Designing a nanobody against the toxin RelE1

Our target was RelE1, a toxin from Pseudomonadota.

Target sequence: MHRVLFTERARADLDRLHAFLDAKSPRAAKRAVQRIIEGIDLLALFPRSGVIVKGDLRNAFIRFGHSRYVVRYKIDADTVLITRIWHGKEARK

The binder was a nanobody, numbered sequentially along its chain rather than by an antibody scheme.

Starting sequence: EVQLVESGGGLVQAGGSLRLSCAASGRTSDIFAMGWFRQAPGKERTFVARIFTASGNTYYADSVKGRFTISRDNAKNTVYLQMNSLKPEDTAIYYCAARDLRRIFENERYWGQGTQVTVSS

This is the structural model for those sequences.
């Protein structure tokens, strides 16, 4: 079972997403953050479930309502390192 | 602070059934996942089953799929593990585990004391 760690930027990303949603609805913000965290926690069991992006980087996709969140991570030995978290529209470039 | 208390372990013949319970108490409102791990003698603790509190989604280790069912009652403070078609290799101490949204960056779980399950051939 892999350890799940967050970079400082990933922690800030999660805080930013929570604050954005909380301004609209505190209840929806809590539920959305919880669904994102559920998706992240699942990576400890299924670390290779995300889509390979480039090199050792992967994206996991979490849906909540009509929103989609992206979690970028990499696998290093027995560790899943969460590097970025964003709303799907933010990353559409 | 979360406390977990397991119950329902015991001795059962191969092919039999047991139902484990795990009651959570204390500050349970931020628990986002609950589940079961087991530790056989001389082995490392391994994942058995998990249920997520927001989605209700369940996940199982391959070795128990189709035989074990995790569920959570409507009060949301108790999870169950229904164990059917038990085999001698299911013999282990079964631990309840929970994860808390307030401690996600600490990568830690709350653990119960464990309950012994012994399956005789």
């Amino acid at each position: 079972m892999h350890r799940v760690l967050f970079t400082e930027r990933a922690r800030a990303d999660l805080d930013r997403l929570h604050a954005f949603l909380d301004a609209k609805s505190p209840r929806a913000a809590k539920r959305a953050v919880q669904r994102i965290i559920e998706g992240i926690d699942l990576l400890a069991l299924f670390p290779r479930s995300g889509v390979i992006v480039k090199g050792d980087l992967r994206n996991a996709f979490i849906r909540f309502g009509h929103s989609r969140y992206v979690v970028r991570y990499k696998i290093d030995a027995d560790t899943v390192l969460i590097t970025r978290i964003w709303h799907g529209k933010e990353a559409r470039k | 602070e979360v406390q977990l208390v397991e119950s329902g372990g015991g001795l059962v013949q191969a092919g039999g059934s047991l139902r484990l319970s795990c009651a959570a108490s204390g500050r349970t409102s931020d628990i986002f996942a609950m589940g079961w791990f087991r530790q056989a003698p001389g082995k490392e603790r391994t994942f058995v089953a998990r249920i997520f509190t927001a989605s209700g989604n369940t996940y199982y280790a391959d070795s128990v799929k189709g035989r074990f069912t995790i569920s959570r009652d409507n009060a949301k403070n108790t999870v169950y593990l229904q164990m059917n078609s038990l085999k001698p290799e299911d013999t282990a101490i079964y631990y309840c585990a929970a994860r808390d949204l307030r401690r996600i960056f600490e990568n830690e779980r709350y653990w119960g004391q464990g309950t012994q399950v012994t399956v005789s051939s």

The site centred on the target's helical residues Q34, R35, I37, E38, D41, L42 and L45, a mix of polar and hydrophobic side chains. It extended to R11 and L14, also helical, to R3, V4 and F6 on a strand, and to M1 and F46 in loops. The starting binder met it through all three CDR loops and a little of its framework.

Plausible as they may seem, all the structures and binding effects that follow were computed, never measured. A script chose the replacements, making each new design from the running best.

Design 1. The binder carrying F52G+R99N was predicted to fall far short of the running best, at that point the starting nanobody. F52, in CDR2, had rested against the target's E38, D41 and L42, while R99, in CDR3, had formed a salt bridge with D41. Glycine removed the ring and asparagine removed the charge. No reliable bound arrangement emerged, so the new contacts were unknown, and the loss could not be assigned to either replacement alone.

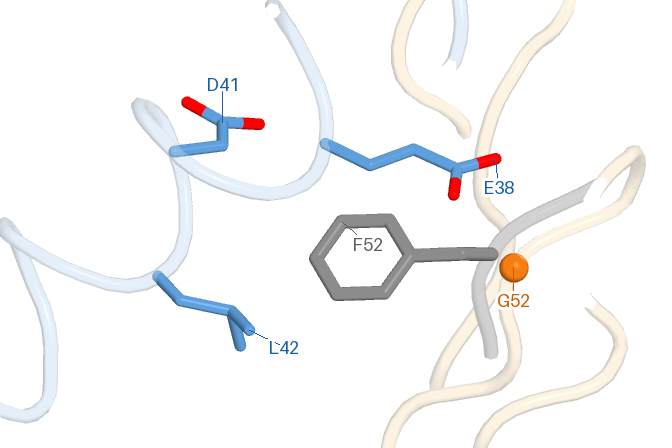
F52G beside target E38, D41 and L42, with the old side chain in gray, the new in orange and the target's residues in blue, as in all the close-ups. The close-ups each come from a single predicted structure, whose polar contacts are dashed; the text counts only contacts that most of the models share.

Design 2. The binder bearing F32Y+F52Y was expected to stick about as well as the running best. In CDR1, F32 had lain against the target's Q34, I37 and D41; tyrosine kept I37 and hydrogen-bonded to D41. At binder position 52, tyrosine kept E38 and D41 but let go of L42. The binder's N57 and Y59 gained hydrogen bonds to target E38, while its R50 lost a salt bridge to D41. Gains and losses may have cancelled, and the running best stood.

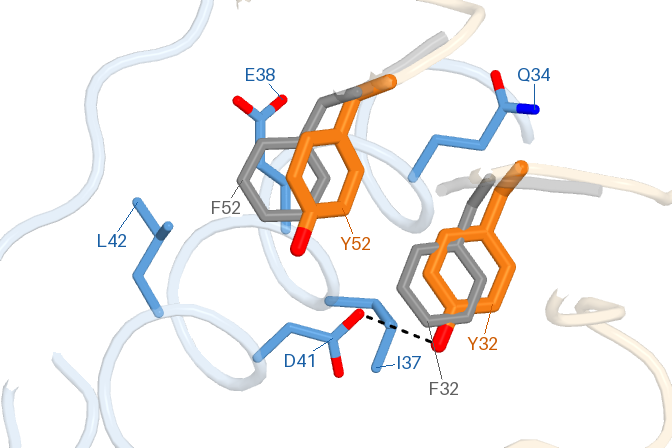
F32Y+F52Y with target Q34, I37, E38, D41 and L42.

Design 3. Consider A54G, which improved predicted binding. The binder's A54, in CDR2, had touched the target's Q34 and R35 and made a backbone hydrogen bond to E38. Glycine gave up those touches and kept the bond, so added contact could not explain the gain. Perhaps the methyl group had crowded the helix, or glycine let the loop adopt a more comfortable shape. A54G was carried forward.

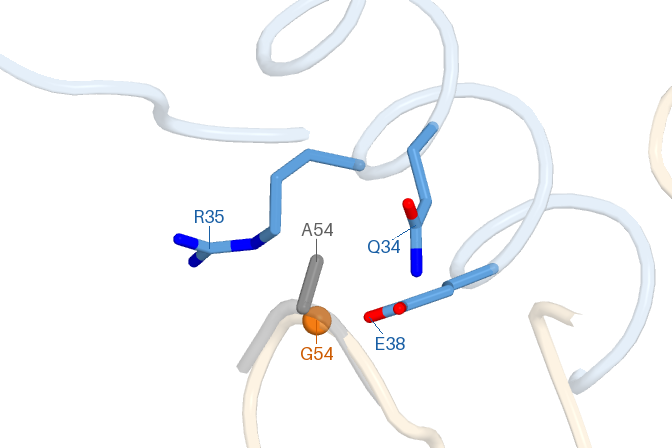
A54G next to target Q34, R35 and E38.

Design 4. With S55Q+R109S, the binder roughly matched the running best in predicted binding. S55, in CDR2, had leaned on the target's R35 and hydrogen-bonded to E38 through both backbone and side chain; glutamine merely grazed R35. R109, in CDR3, had only brushed the target's M1, and serine made no lasting contact. Elsewhere the binder's T53 lost its hydrogen bond to target Q34, while its L101 reached K30. The contacts did not explain why losing hydrogen bonds cost so little. Neither replacement was kept.

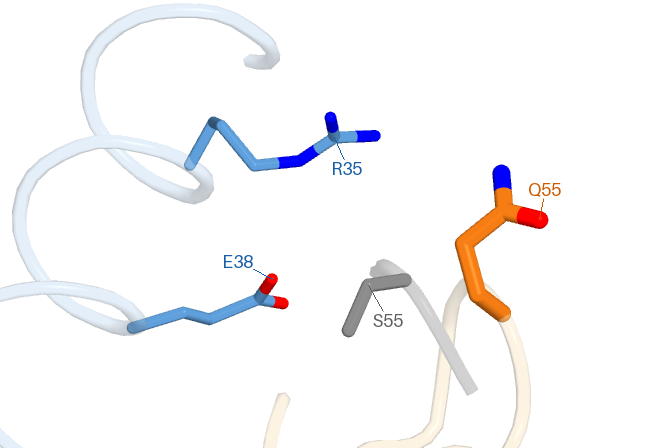
S55Q next to target R35 and E38.

Design 5. The binder bearing I104V+E108K stuck to the target better than the running best, according to the prediction. Both positions lay in CDR3. I104 had touched the target's I37, and the smaller valine touched F6 as well, suggesting a better seat between those hydrophobic side chains. Binder position 108 made no steady contact before or after, though reversing its charge could have mattered at a distance. The binder's R50 lost a hydrogen bond to the backbone of target D41. The two replacements went forward together, their shares of the gain unresolved.

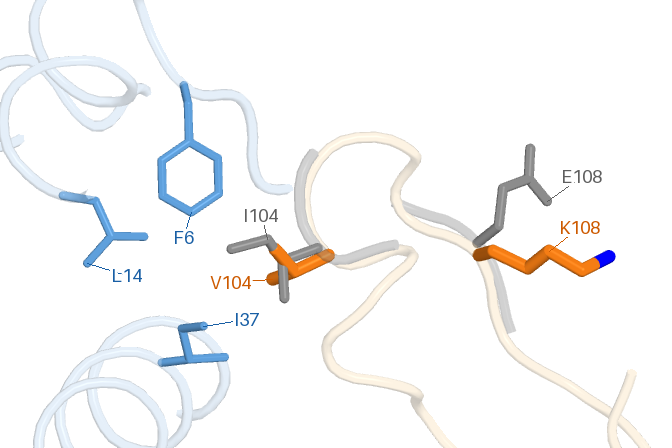
I104V+E108K with target F6, L14 and I37.

Design 6. Now take F52I, which sharply worsened predicted binding. Where the phenyl ring had spanned the target's E38, D41 and L42, isoleucine reached only E38. Its CDR2 neighbours suffered too: T53 lost its hydrogen bond to target Q34, G54 its bond to E38, and S55 its contact with R35. Hydrophobicity alone was apparently not enough, and the broad, flat ring may have helped position the whole loop. The binder kept F52.

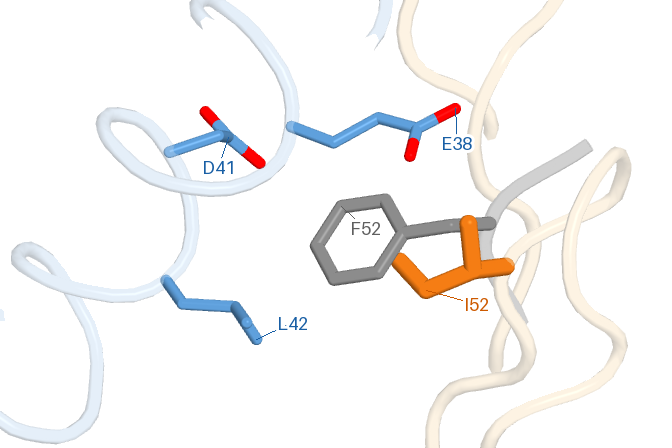
F52I against target E38, D41 and L42.

Design 7. The binder carrying G54N+L101F underperformed the running best by a wide predicted margin. Asparagine preserved the backbone hydrogen bond from binder position 54 to target E38. In CDR3, phenylalanine touched the target's Q34 and I37, just as L101 had. The visible losses were next door, where the binder's F32 and T53 both parted from Q34. Extra bulk at either position might have displaced them, and the pair was dropped.

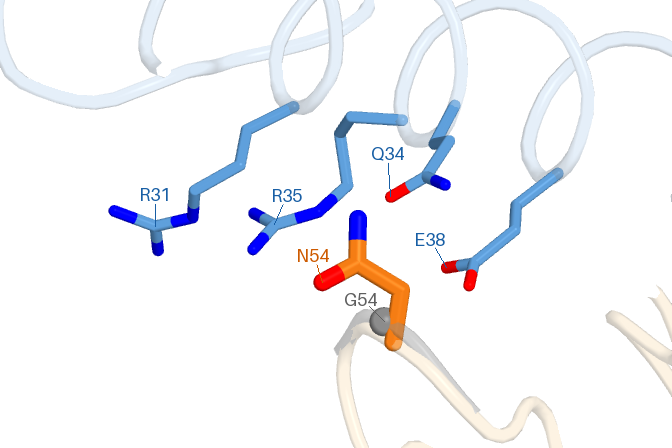
G54N among target R31, Q34, R35 and E38.

Design 8. The binder bearing G54Y+L101V was predicted to stick less well than the running best. Tyrosine kept the backbone bond to target E38, lay against Q34 and E38, and added a hydrogen bond to Q34. The shorter valine held the target's I37 but no longer reached Q34. Once again the binder's F32 and T53 lost Q34, so the new contacts came at the expense of old ones. This fitted a preference for glycine at binder position 54, although L101V could also have been responsible. Neither was retained.

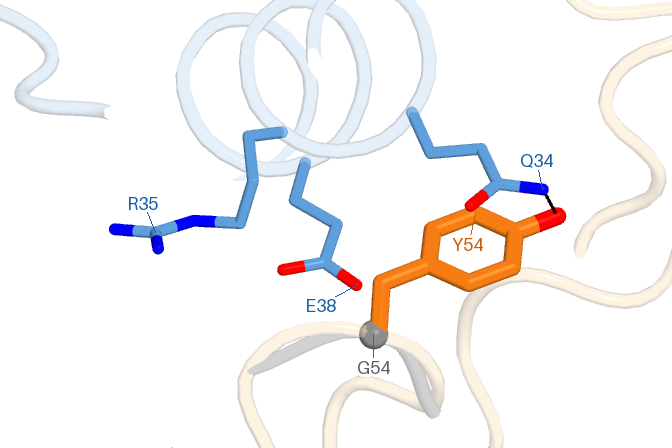
G54Y beside target Q34, R35 and E38.

Design 9. Consider R99K+R109Q, which strengthened predicted binding. Lysine preserved the salt bridge from binder position 99 to the target's D41 and also lay snugly against that residue. At binder position 109, arginine had rested on the target's M1, whereas glutamine only skimmed it. A slimmer positive side chain may have fitted better beside D41, but neither replacement was tried alone. Both entered the running best.

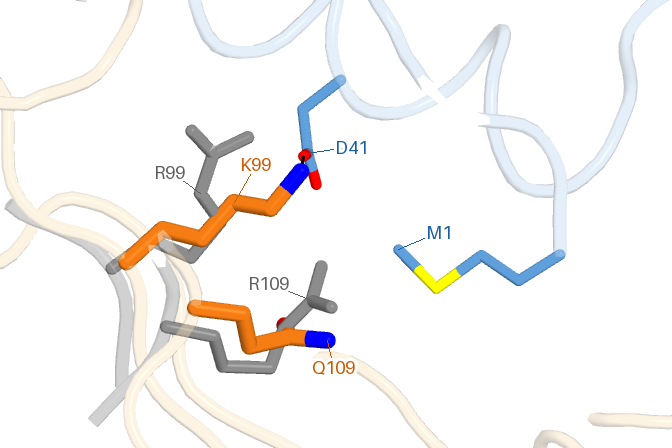
R99K+R109Q with target M1 and D41.

Design 10. With F105P, the binder underperformed the running best in predicted binding. F105, in CDR3, had nestled among the target's F6, R11 and L14. Proline kept only R11, and a new contact between the binder's framework F47 and target F46 did not make up the difference. Losing the ring's cover over a hydrophobic patch was the likely cost, although proline also restricts the backbone. It was not adopted.

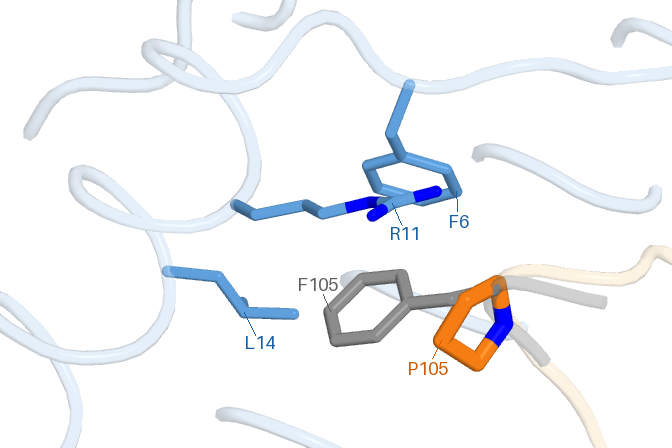
F105P near target F6, R11 and L14.

Design 11. The binder bearing F105E was expected to hold the target more weakly than the running best. Glutamate formed a salt bridge with the target's R11 and still touched F6, but lost L14. The binder's E106 gained a backbone hydrogen bond to target V4, while its K99 sat less closely against D41 and its L101 left Q34. An attractive charge pair seemingly could not repay the loss of a large nonpolar surface, so F105 stayed.

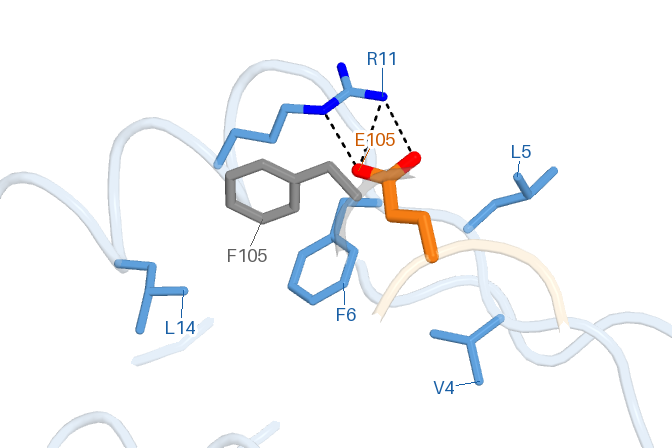
F105E with target V4, L5, F6, R11 and L14.

Design 12. Next came F52L, which greatly weakened predicted binding. Like isoleucine, leucine touched the target's E38 but missed D41 and L42, and the binder's R50 slipped off target L45. Two different aliphatic side chains, each tested alone, had now failed to stand in for phenylalanine. That strengthened the inference that the ring's shape and reach mattered, and F52 remained.

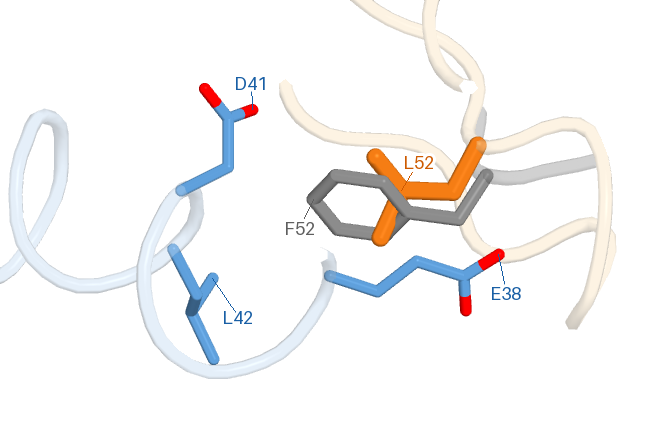
F52L against target E38, D41 and L42.

Design 13. The binder carrying T53V+N107K trailed far behind the running best in predicted binding. In CDR2, valine lacked the hydroxyl with which T53 had hydrogen-bonded to the target's Q34, and it only brushed Q34 and E38. In CDR3, N107 had been hydrogen-bonded to the backbone of target V4; lysine instead lay against R3, bringing two positive charges together. The binder's V104 also lost target F6. The missing bonds and the repulsion were all plausible causes, and both replacements were discarded.

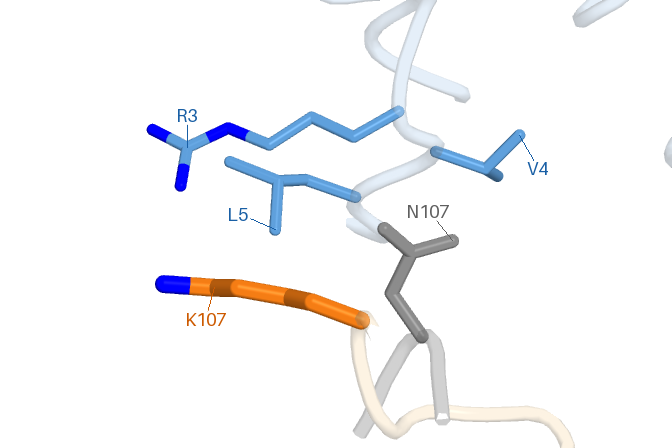
N107K beside target R3, V4 and L5.

Design 14. The binder bearing Y59K+L101V was predicted to stick far worse than the running best. Y59, in CDR2, had covered the target's L42 and F46, and L101 had touched Q34 and I37. The variant had no trustworthy bound structure from which to read contacts. Lysine would be a poor substitute over a hydrophobic patch, and L101V had appeared in a milder setback in design 8. That cast suspicion on Y59K without isolating it. The running best was unchanged.

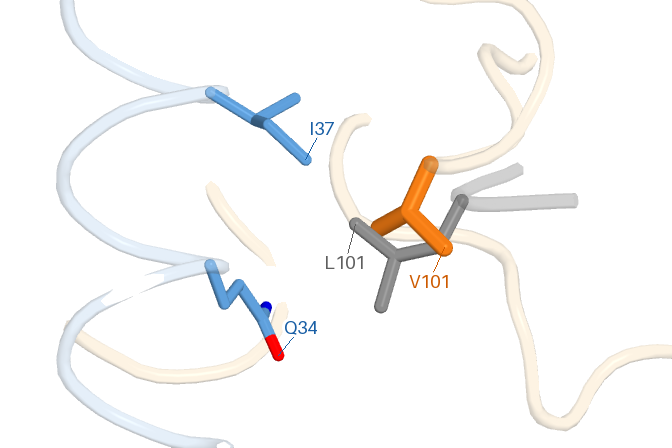
L101V, superimposed on the earlier design's pose, with target Q34 and I37.

Design 15. Consider F105S+N107Y, which lowered predicted binding steeply. Serine, like proline before it, kept the target's R11 and abandoned F6 and L14. Tyrosine lay against the target's V4 and F6 but lacked the hydrogen bond that N107 had made to the V4 backbone. This stretch of CDR3 had thus given up both a hydrophobic anchor and a polar one, which may explain a larger loss than with F105P or F105E alone. The pair was set aside.

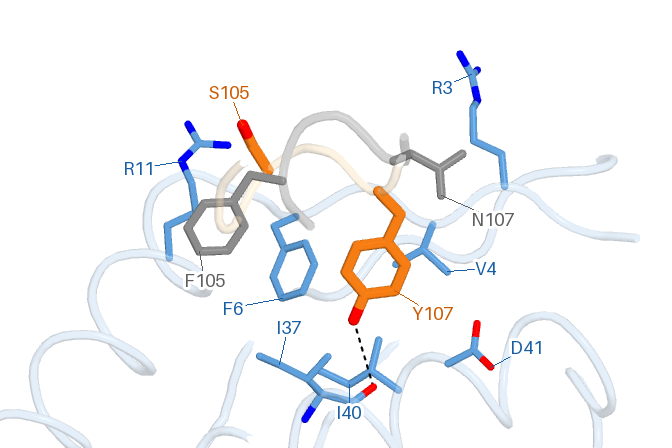
F105S+N107Y with target R3, V4, F6, R11, I37, I40 and D41.

Design 16. With I31Y+K99T, the binder fell far below the running best in predicted binding. In CDR1, I31 had hardly reached the target's Q34; tyrosine settled against it and hydrogen-bonded to E38. However, the binder's neighbouring F32 lost Q34, I37 and E38. Threonine at binder position 99, short and neutral, gave up the salt bridge and only grazed target D41. Either disturbance could have outweighed the tyrosine's gains, and neither replacement was kept.

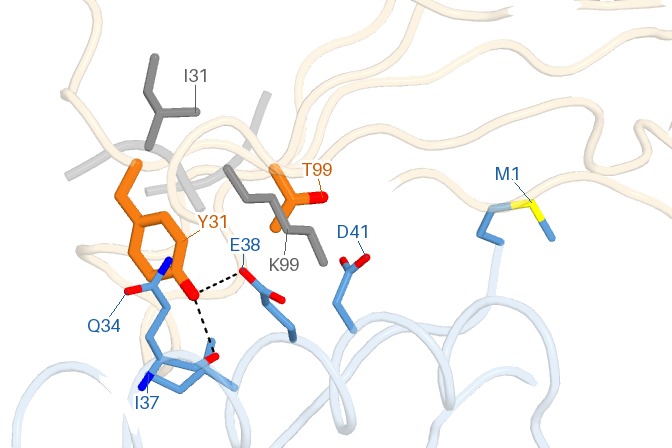
I31Y+K99T with target M1, Q34, I37, E38 and D41.

Design 17. The binder bearing K99W was expected to stick much more weakly than the running best. Lysine had lain along the target's D41 and paired with its charge; with tryptophan, no dependable binding mode was found. Bulk may have contributed, but every design with a neutral residue at binder position 99 had fared very poorly, suggesting a need for positive charge there. K99 stayed.

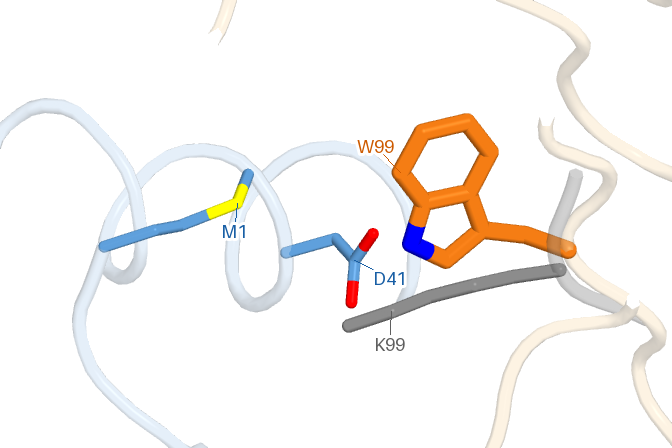
K99W near target M1 and D41.

Design 18. Consider R50F+F52N, which reduced predicted binding. R50, in CDR2, had formed a salt bridge with the target's D41 and rested on L45, whereas phenylalanine only brushed D41. Asparagine at binder position 52 kept E38 but lost D41 and L42. The binder's F47 picked up target M1. The weaker hold around D41 fitted the decline, but the contacts did not explain why it was milder than with F52I or F52L. This pair was not kept either.

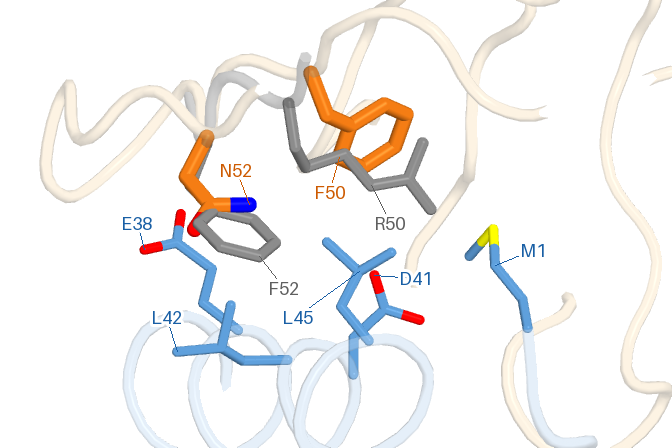
R50F+F52N with target M1, E38, D41, L42 and L45.

The best overall was design 9, which carried A54G+R99K+I104V+E108K+R109Q. It was predicted to bind far better than the starting nanobody, and its interface was modelled with confidence.

Final sequence: EVQLVESGGGLVQAGGSLRLSCAASGRTSDIFAMGWFRQAPGKERTFVARIFTGSGNTYYADSVKGRFTISRDNAKNTVYLQMNSLKPEDTAIYYCAAKDLRRVFENKQYWGQGTQVTVSS

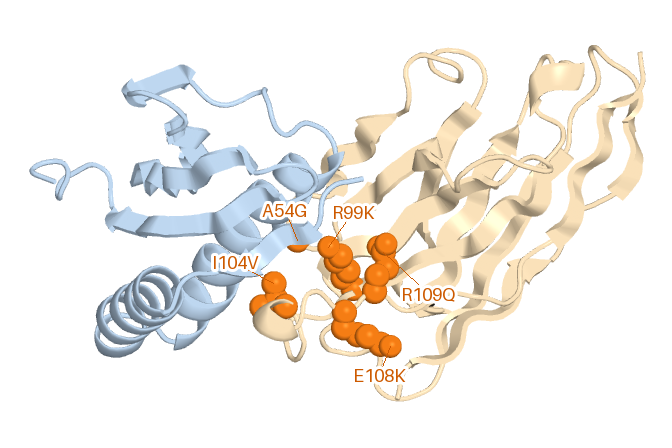
The whole final complex, with the target in pale blue, the binder in pale orange and the side chains that differ from the start as orange spheres.

So what did this target want? The predictions favored positive charge facing its D41, supplied by binder positions 50 and 99, with lysine at 99 in the best design. They favored an aromatic ring at binder position 52, across the target's E38, D41 and L42, and phenylalanine at 105, over F6, R11 and L14. Glycine was preferred at binder position 54, where the backbone bonded to target E38.

With less certainty, since these positions were changed only in pairs, the predictions favored binder aromatics at 32 and 59, leucine at 101 and valine at 104 against the target's nonpolar surfaces. The same caution applied to the small hydrogen-bonding residues T53 and N107, facing the target's Q34 and V4 backbone.

The changes to avoid, on these predictions, were aliphatic substitutes at binder position 52, neutral residues at 99 and loss of the ring at 105, and probably also bulk at 54 and a positive charge beside the target's R3. Throughout, a close fit that left neighbouring contacts in place tended to count for more than an extra hydrogen bond or salt bridge.